Scientist: A helical proline, with an asparagine beside it, faces our binder from the surface of the target, an HTH hxlR-type domain-containing protein from Alphaproteobacteria.

The target sequence is: MQRKNFDEMTCPIARTLDRVGEWWSILILRDAFFGRTRFDEFQKSTGIAPNILTRRLKSLVEAGLLEKRPYQQRPVRYEYLLTEMGRNTQPLLIALSDFGNRYFADRGVTMQVRDIATGDVATPVYIDEKTGKTIDPETFSIRSVRQH

The starting minibinder, 86 residues long, is: NELADMLREGKEEVGETLDLDALDGFIALFNEVMKENPSVGEKYKDEIAEVGRLRARIDETDDDDEIRELARQIFEIMIYVAEALN

Folding the sequences together gives this model.
């Protein structure tokens, strides 16, 4: 079968990175989950240069992860809100945070997943929804699948 | 000139979107660079003061065409001053 960069074009990880793989894009989504919605809030939190922040917000809107909405009419001012697709990036942020806490925490743990009701710190794992089994390399493998 | 190129990009983007929070982000960057380059900041202090005056006028109007023109003038001044940084 012949393809131009077919593995990268058909790879679901590559398709995700086309939307969130630019510098700062995941951190802007993190800030949106913390309730930041305005350009100046993102800029203050991240320190991103304004030309880069403008391009990243535009790209995230074009990808369908954020939506741009006026929050003030006179003069008009905009906020950037997570879409349903954007909210579904939360498991990605949790995975990145867990990995960083496990391997790169020499400067401390600064972000945690907590149970809303109890306040207890959660330890995330991946579960096969059908069987309830923990997904790990000893019992599960990642495979390419053939198309007909 | 890196600052001038960034400001030209901002002029186009804010001109299209009229996103005043973005405008304020570009002004803050410009002011930070002027603070880091005090000889240029002193030489062009009247131009820098004009940026502040024009920005204040944006808060005094709800006419989108006037706001767009004021934002354009702010960027033109900032670009002019930024080009003095070499």
């Amino acid at each position: 079968m012949q393809r131009k960069n077919f593995d990268e074009m058909t790879c679901p990880i590559a398709r995700t990175l086309d939307r969130v793989g630019e510098w700062w894009s995941i951190l802007i989504l993190r800030d949106a989950f913390f309730g930041r919605t305005r350009f100046d809030e993102f800029q203050k939190s991240t320190g991103i240069a304004p030309n880069i922040l403008t391009r990243r917000l535009k790209s995230l809107v074009e990808a369908g992860l954020l939506e741009k909405r006026p929050y003030q009419q006179r003069p008009v001012r905009y906020e950037y809100l997570l879409t349903e697709m954007g909210r579904n990036t939360q498991p990605l942020l949790i995975a990145l945070s867990d990995f960083g806490n496990r391997y790169f925490a020499d400067r401390g743990v600064t972000m945690q997943v907590r149970d809303i009701a109890t306040g207890d710190v959660a330890t995330p794992v991946y579960i096969d929804e059908k069987t309830g089994k923990t997904i790990d390399p000893e019992t599960f493998s990642i495979r390419s699948v053939r198309q007909h | 000139n890196e600052l001038a190129d960034m400001l030209r990009e901002g002029k186009e983007e804010v001109g299209e979107t009229l996103d005043l929070d973005a405008l304020d982000g570009f002004i803050a960057l410009f002011n930070e660079v002027m603070k880091e380059n005090p000889s240029v900041g002193e030489k062009y202090k009247d131009e820098i003061a004009e940026v502040g005056r024009l920005r204040a006028r944006i808060d005094e109007t709800d006419d989108d065409d006037e706001i767009r023109e004021l934002a354009r003038q702010i960027f033109e001044i900032m670009i002019y001053v930024a080009e003095a940084l070499n």

How do they meet?

Colleague: Binder helices 1 and 2 lie against that pair, the target's Pro50 and Asn51, while helices 2 and 4 reach the target loop around Pro75. Every structure and outcome here comes from computation, so each is plausible but untested by measurement. Each candidate is compared with the parent sequence, the best design up to that point.

Scientist: What does Leu29 to Lys do in binder helix 2?

Colleague: It ranks about level, so the parent sequence stays. Lysine rests against the target's Pro50 as leucine does, probably through its hydrocarbon stem. New contacts elsewhere, including a salt bridge from binder Asp19 to target Lys68, bring no net gain.

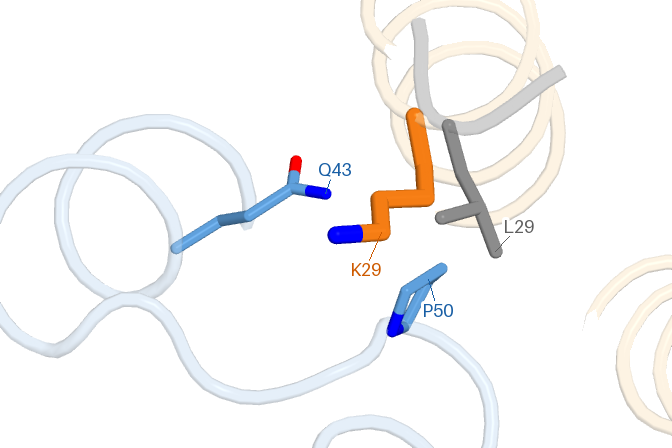
Binder Leu29 to Lys, with the old side chain gray, the new one orange, and the target's Gln43 and Pro50 blue. The close-ups each come from a single predicted structure, whose polar contacts are dashed; a bond that most other predictions lack is treated as absent in the text.

Scientist: And Phe26 to Tyr, in the same helix?

Colleague: That is predicted to diminish binding, and is dropped. Phenylalanine lies against the target's Pro50 and Asn51. Tyrosine adds only a hydroxyl, yet this candidate cannot be placed reliably on the target, so its contacts offer no explanation.

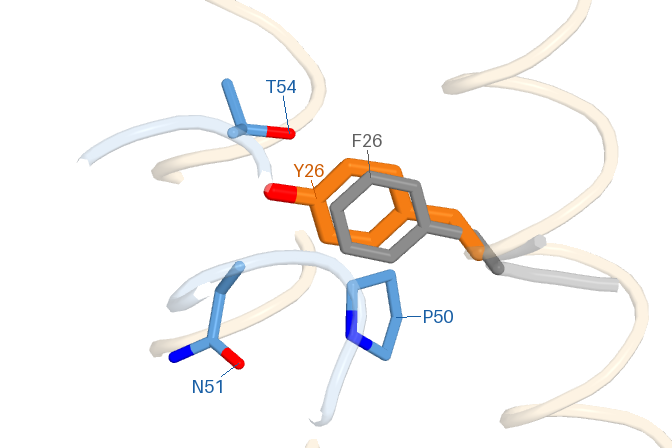
Binder Phe26 to Tyr, with target Pro50, Asn51 and Thr54.

Scientist: What about Asp64 to Leu, in binder helix 4?

Colleague: It ranks higher and becomes the parent sequence. Aspartate has no lasting partner, whereas leucine grazes the target's Val76. A nonpolar side chain plausibly suits that valine better than a charge does. Binder Thr17 also gains a backbone hydrogen bond with target Lys68.

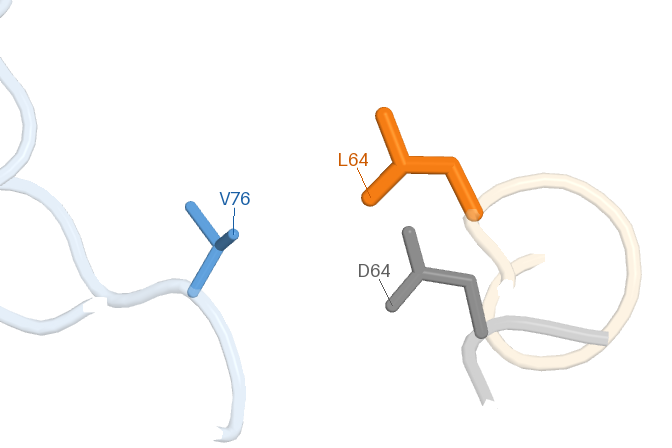
Binder Asp64 to Leu, with target Val76.

Scientist: How does Gly25 to Val fare, in binder helix 2?

Colleague: The modelled interaction gets much stronger, and the mutation is kept. Glycine only brushes the target's Phe39, Gln43 and Pro50, while valine nestles against them and Asp40 too. It probably fills space that glycine leaves empty, and replacing a flexible glycine may also steady the helix.

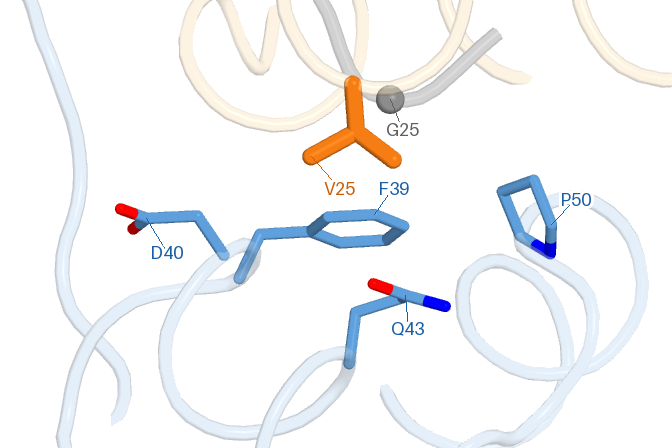
Binder Gly25 to Val, with target Phe39, Asp40, Gln43 and Pro50.

Scientist: Suppose binder helix 1 takes Glu9 to Asp and Glu16 to Met together.

Colleague: Predicted affinity is about the same, and neither is kept. The shorter aspartate preserves the hydrogen bond to target Asn51 and the salt bridge to target Arg55. Methionine still touches target Lys58 but, being uncharged, gives up the salt bridge.

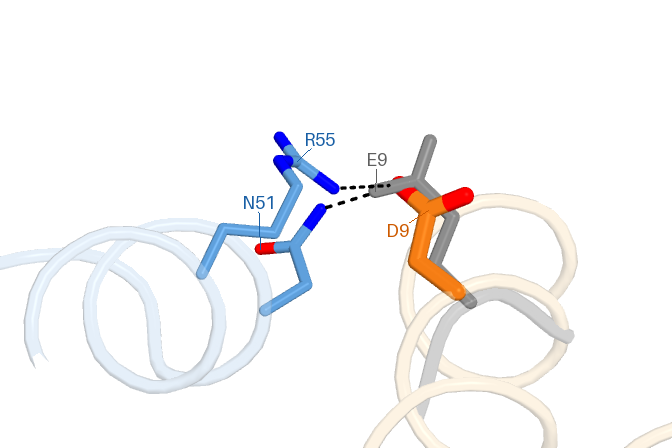
Binder Glu9 to Asp, with target Asn51 and Arg55.

Scientist: What of the binder's own Arg55 to Glu in helix 3, with Ala71 to Ser in helix 4?

Colleague: The pair is predicted to boost binding, and both join the parent sequence. The binder's arginine sits near another positive charge, the target's Arg77. Glutamate forms no steady contact, but presumably relieves that repulsion. Position 71 has no regular target partner before or after. Since the mutations arrive together, neither can take the credit alone.

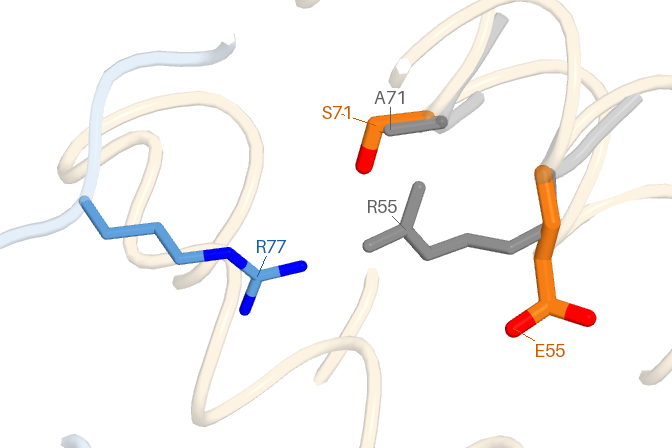
Binder Arg55 to Glu and Ala71 to Ser, with target Arg77.

Scientist: And Glu16 to Asp, in binder helix 1?

Colleague: The ranking hardly moves, so glutamate stays. Either acid forms a salt bridge with the target's Lys58, whose flexible side chain can probably accommodate the difference in reach.

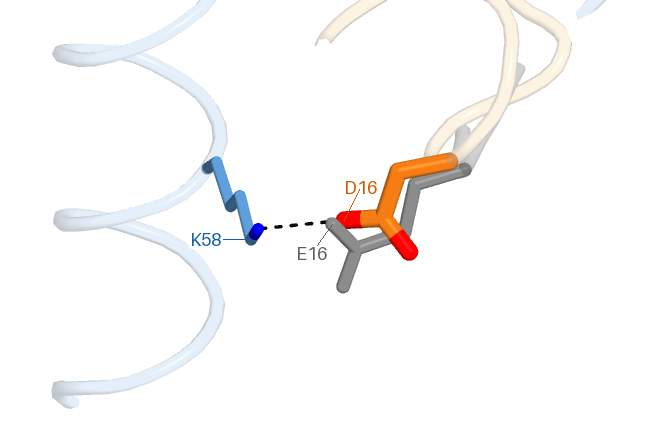
Binder Glu16 to Asp, with target Lys58.

Scientist: What happens with Met6 to Tyr in that helix?

Colleague: Predicted affinity is far lower, and methionine remains. It touches both Pro50 and Asn51 on the target, whereas tyrosine keeps only Asn51. Binder Leu29 loses its hold on Pro50 as well, suggesting that the bulky, rigid ring disturbs packing around the proline.

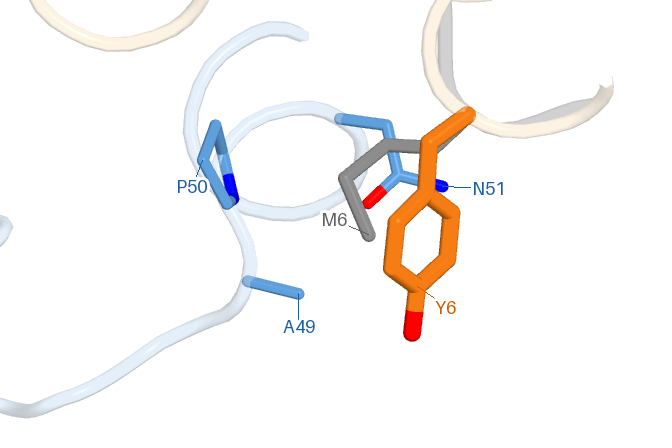
Binder Met6 to Tyr, with target Ala49, Pro50 and Asn51.

Scientist: How about Leu20 to Glu, in binder helix 2?

Colleague: It ranks much lower and is discarded. Both side chains lie against the target's Pro75 and Arg77, but glutamate makes no salt bridge with the arginine. Burying an unpaired charge is a likely cost. Binder Asp21 also stops packing against target Tyr71.

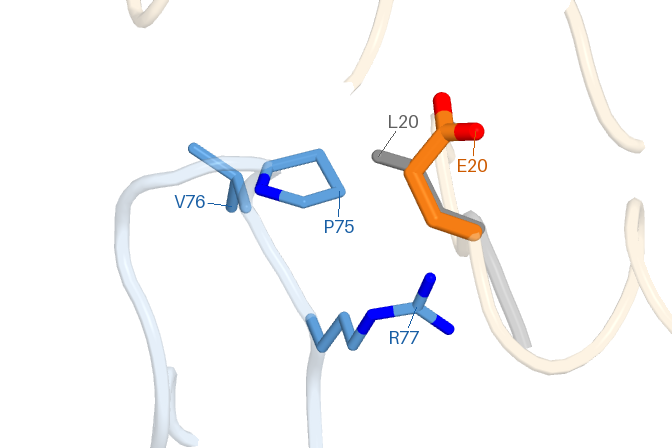
Binder Leu20 to Glu, with target Pro75, Val76 and Arg77.

Scientist: What does Asp59 to Val do in binder helix 3?

Colleague: The modelled interaction is essentially unchanged, and aspartate is retained. It only skims the target's Pro75 and Arg77. Valine sits more firmly on Pro75, but closer contact brings no evident benefit here.

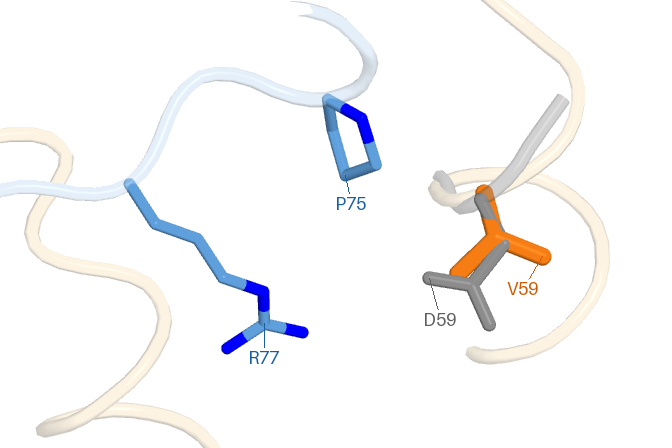
Binder Asp59 to Val, with target Pro75 and Arg77.

Scientist: And the binder's Phe26 to Leu?

Colleague: The modelled interaction gets weaker, so phenylalanine stays. Leucine reaches the target's Pro50 but no longer Asn51, and binder Met6 slips off Pro50. Being hydrophobic seems insufficient, as the broad, flat ring probably covers this surface better.

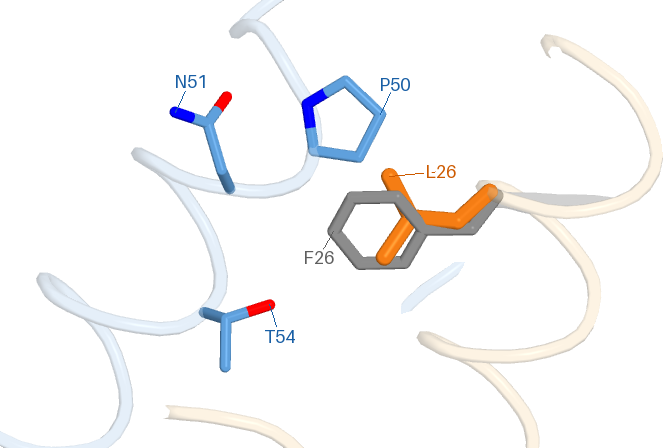
Binder Phe26 to Leu, with target Pro50, Asn51 and Thr54.

Scientist: What if the binder combines Glu16 to Asp with Phe26 to Tyr?

Colleague: That candidate ranks lower and is set aside. Aspartate keeps the salt bridge to target Lys58. Tyrosine stays on target Pro50 but trades packing against Asn51 for a hydrogen bond to its backbone, and binder Glu13 loses its packing with target Arg55. Tyrosine is the likelier cause, since alone it lowers the ranking of the starting design, while the aspartate alone is neutral.

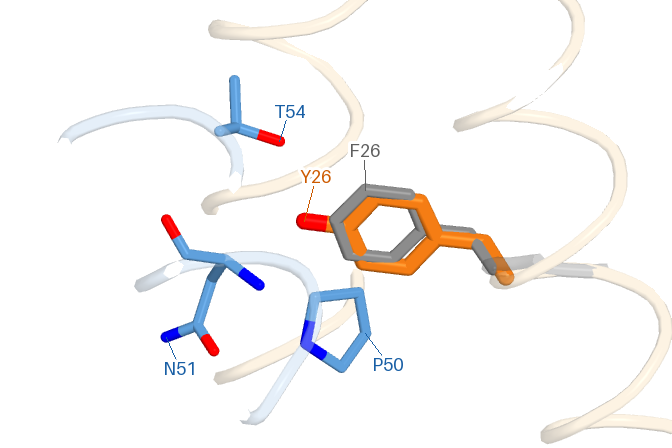
Binder Phe26 to Tyr, with target Pro50, Asn51 and Thr54.

Scientist: How does the binder's Asp59 to Glu compare?

Colleague: Predicted affinity holds steady, and the mutation is not adopted. Where aspartate makes glancing contact, the longer glutamate lies on target Pro75 and forms a salt bridge with Arg77. Such a bridge may only repay the cost of shedding water.

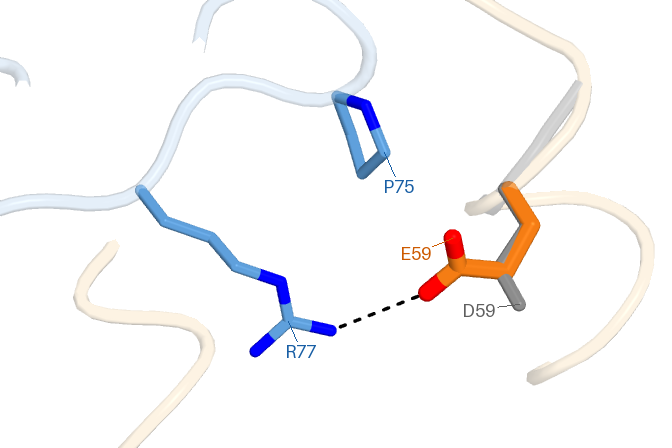
Binder Asp59 to Glu, with target Pro75 and Arg77.

Scientist: And Met6 to Leu together with Phe26 to Tyr in the binder?

Colleague: They rank about even with the parent sequence, which stands. Leucine keeps target Asn51 but loses Pro50, while tyrosine again touches Pro50 and bonds to the Asn51 backbone. Binder Glu13 exchanges contacts with target Arg55 and Lys58 for one with Asn51. Leucine may offset tyrosine's cost by making room for it, though the contacts do not establish that.

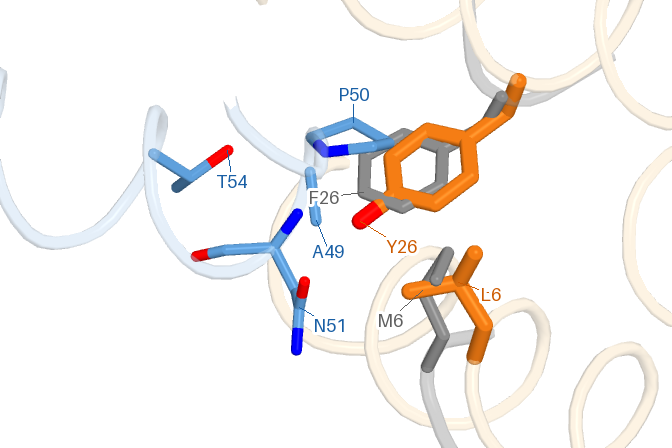
Binder Phe26 to Tyr and Met6 to Leu, with target Ala49, Pro50, Asn51 and Thr54.

Scientist: What comes of the binder's Glu9 to Val plus Leu20 to Val?

Colleague: Predicted binding is much as before, and neither carries forward. Val9 replaces polar bonds to target Asn51 and Arg55 with packing. Val20 keeps target Arg77 but lets go of Pro75. Gains elsewhere, such as a salt bridge from binder Asp59 to target Arg77, may balance the losses.

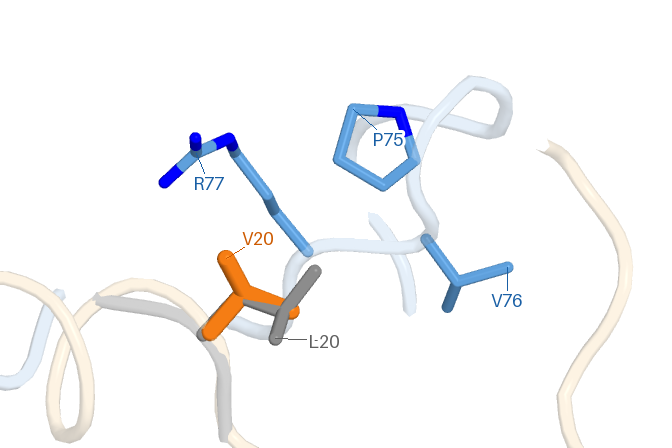
Binder Leu20 to Val, with target Pro75, Val76 and Arg77.

Scientist: What about Ala28 to Asp with Leu29 to Val, in binder helix 2?

Colleague: The ranking is similar, leaving the parent sequence in place. Neither residue at position 28 engages the target consistently, and valine takes over leucine's contact with target Pro50.

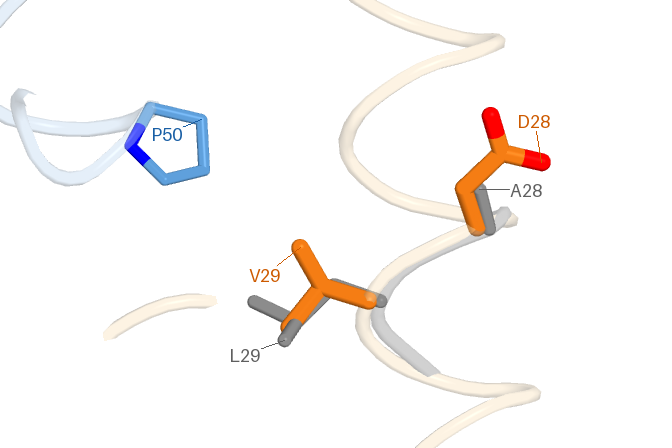
Binder Leu29 to Val and Ala28 to Asp, with target Pro50.

Scientist: And the binder's Phe26 to Ala?

Colleague: It is predicted to diminish binding sharply, and is not kept. No dependable bound arrangement emerges. Presumably a methyl group cannot replace the ring's coverage of target Pro50 and Asn51.

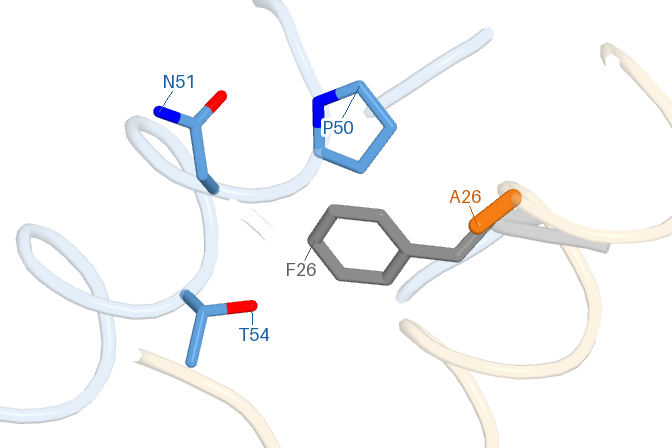
Binder Phe26 to Ala, with target Pro50, Asn51 and Thr54.

Scientist: Which design comes out best overall?

Colleague: The one carrying Gly25 to Val, Arg55 to Glu, Asp64 to Leu and Ala71 to Ser, which ranks far higher than the start and has a confidently predicted interface.

Its sequence is: NELADMLREGKEEVGETLDLDALDVFIALFNEVMKENPSVGEKYKDEIAEVGRLEARIDETDDLDEIRELSRQIFEIMIYVAEALN

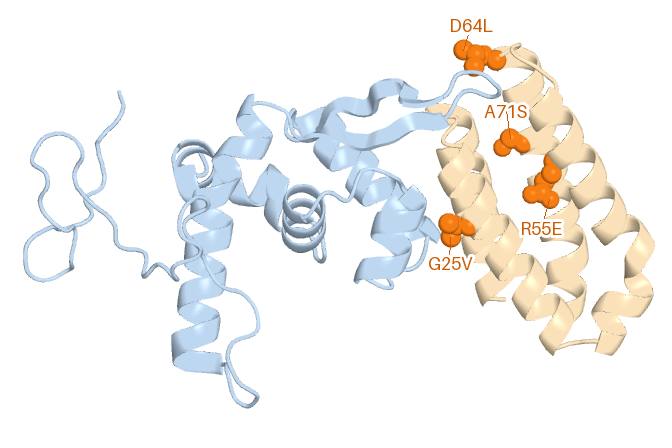
The whole final complex, with the target pale blue, the binder pale orange, and side chains that differ from the start as orange spheres.

Scientist: So what does this target want from a binder?

Colleague: The predictions favor well-fitted nonpolar packing around the target's Pro50. On the binder, that means valine at 25, which also reaches target Phe39, along with phenylalanine at 26 and flexible methionine at 6. Position 29 is more forgiving. Against the target's Pro75, Val76 and Arg77, they favor aliphatic side chains at binder positions 20 and 64.

Polar contacts surround these patches. The binder's acidic Glu9, Glu13 and Glu16 meet target Arg55 or Lys58, its Asp19 bonds to target Tyr80, and its Asp21, Asp24 and Asp62 pair with target Arg77 or Arg74. Positions 9 and 16 tolerate change, and an extra salt bridge need not help.

The predictions argue against glycine at binder position 25, tyrosine at 6, glutamate at 20 and a smaller side chain at 26, where tyrosine also falls short except alongside Leu6. A positive charge near the target's Arg77 is probably best avoided too.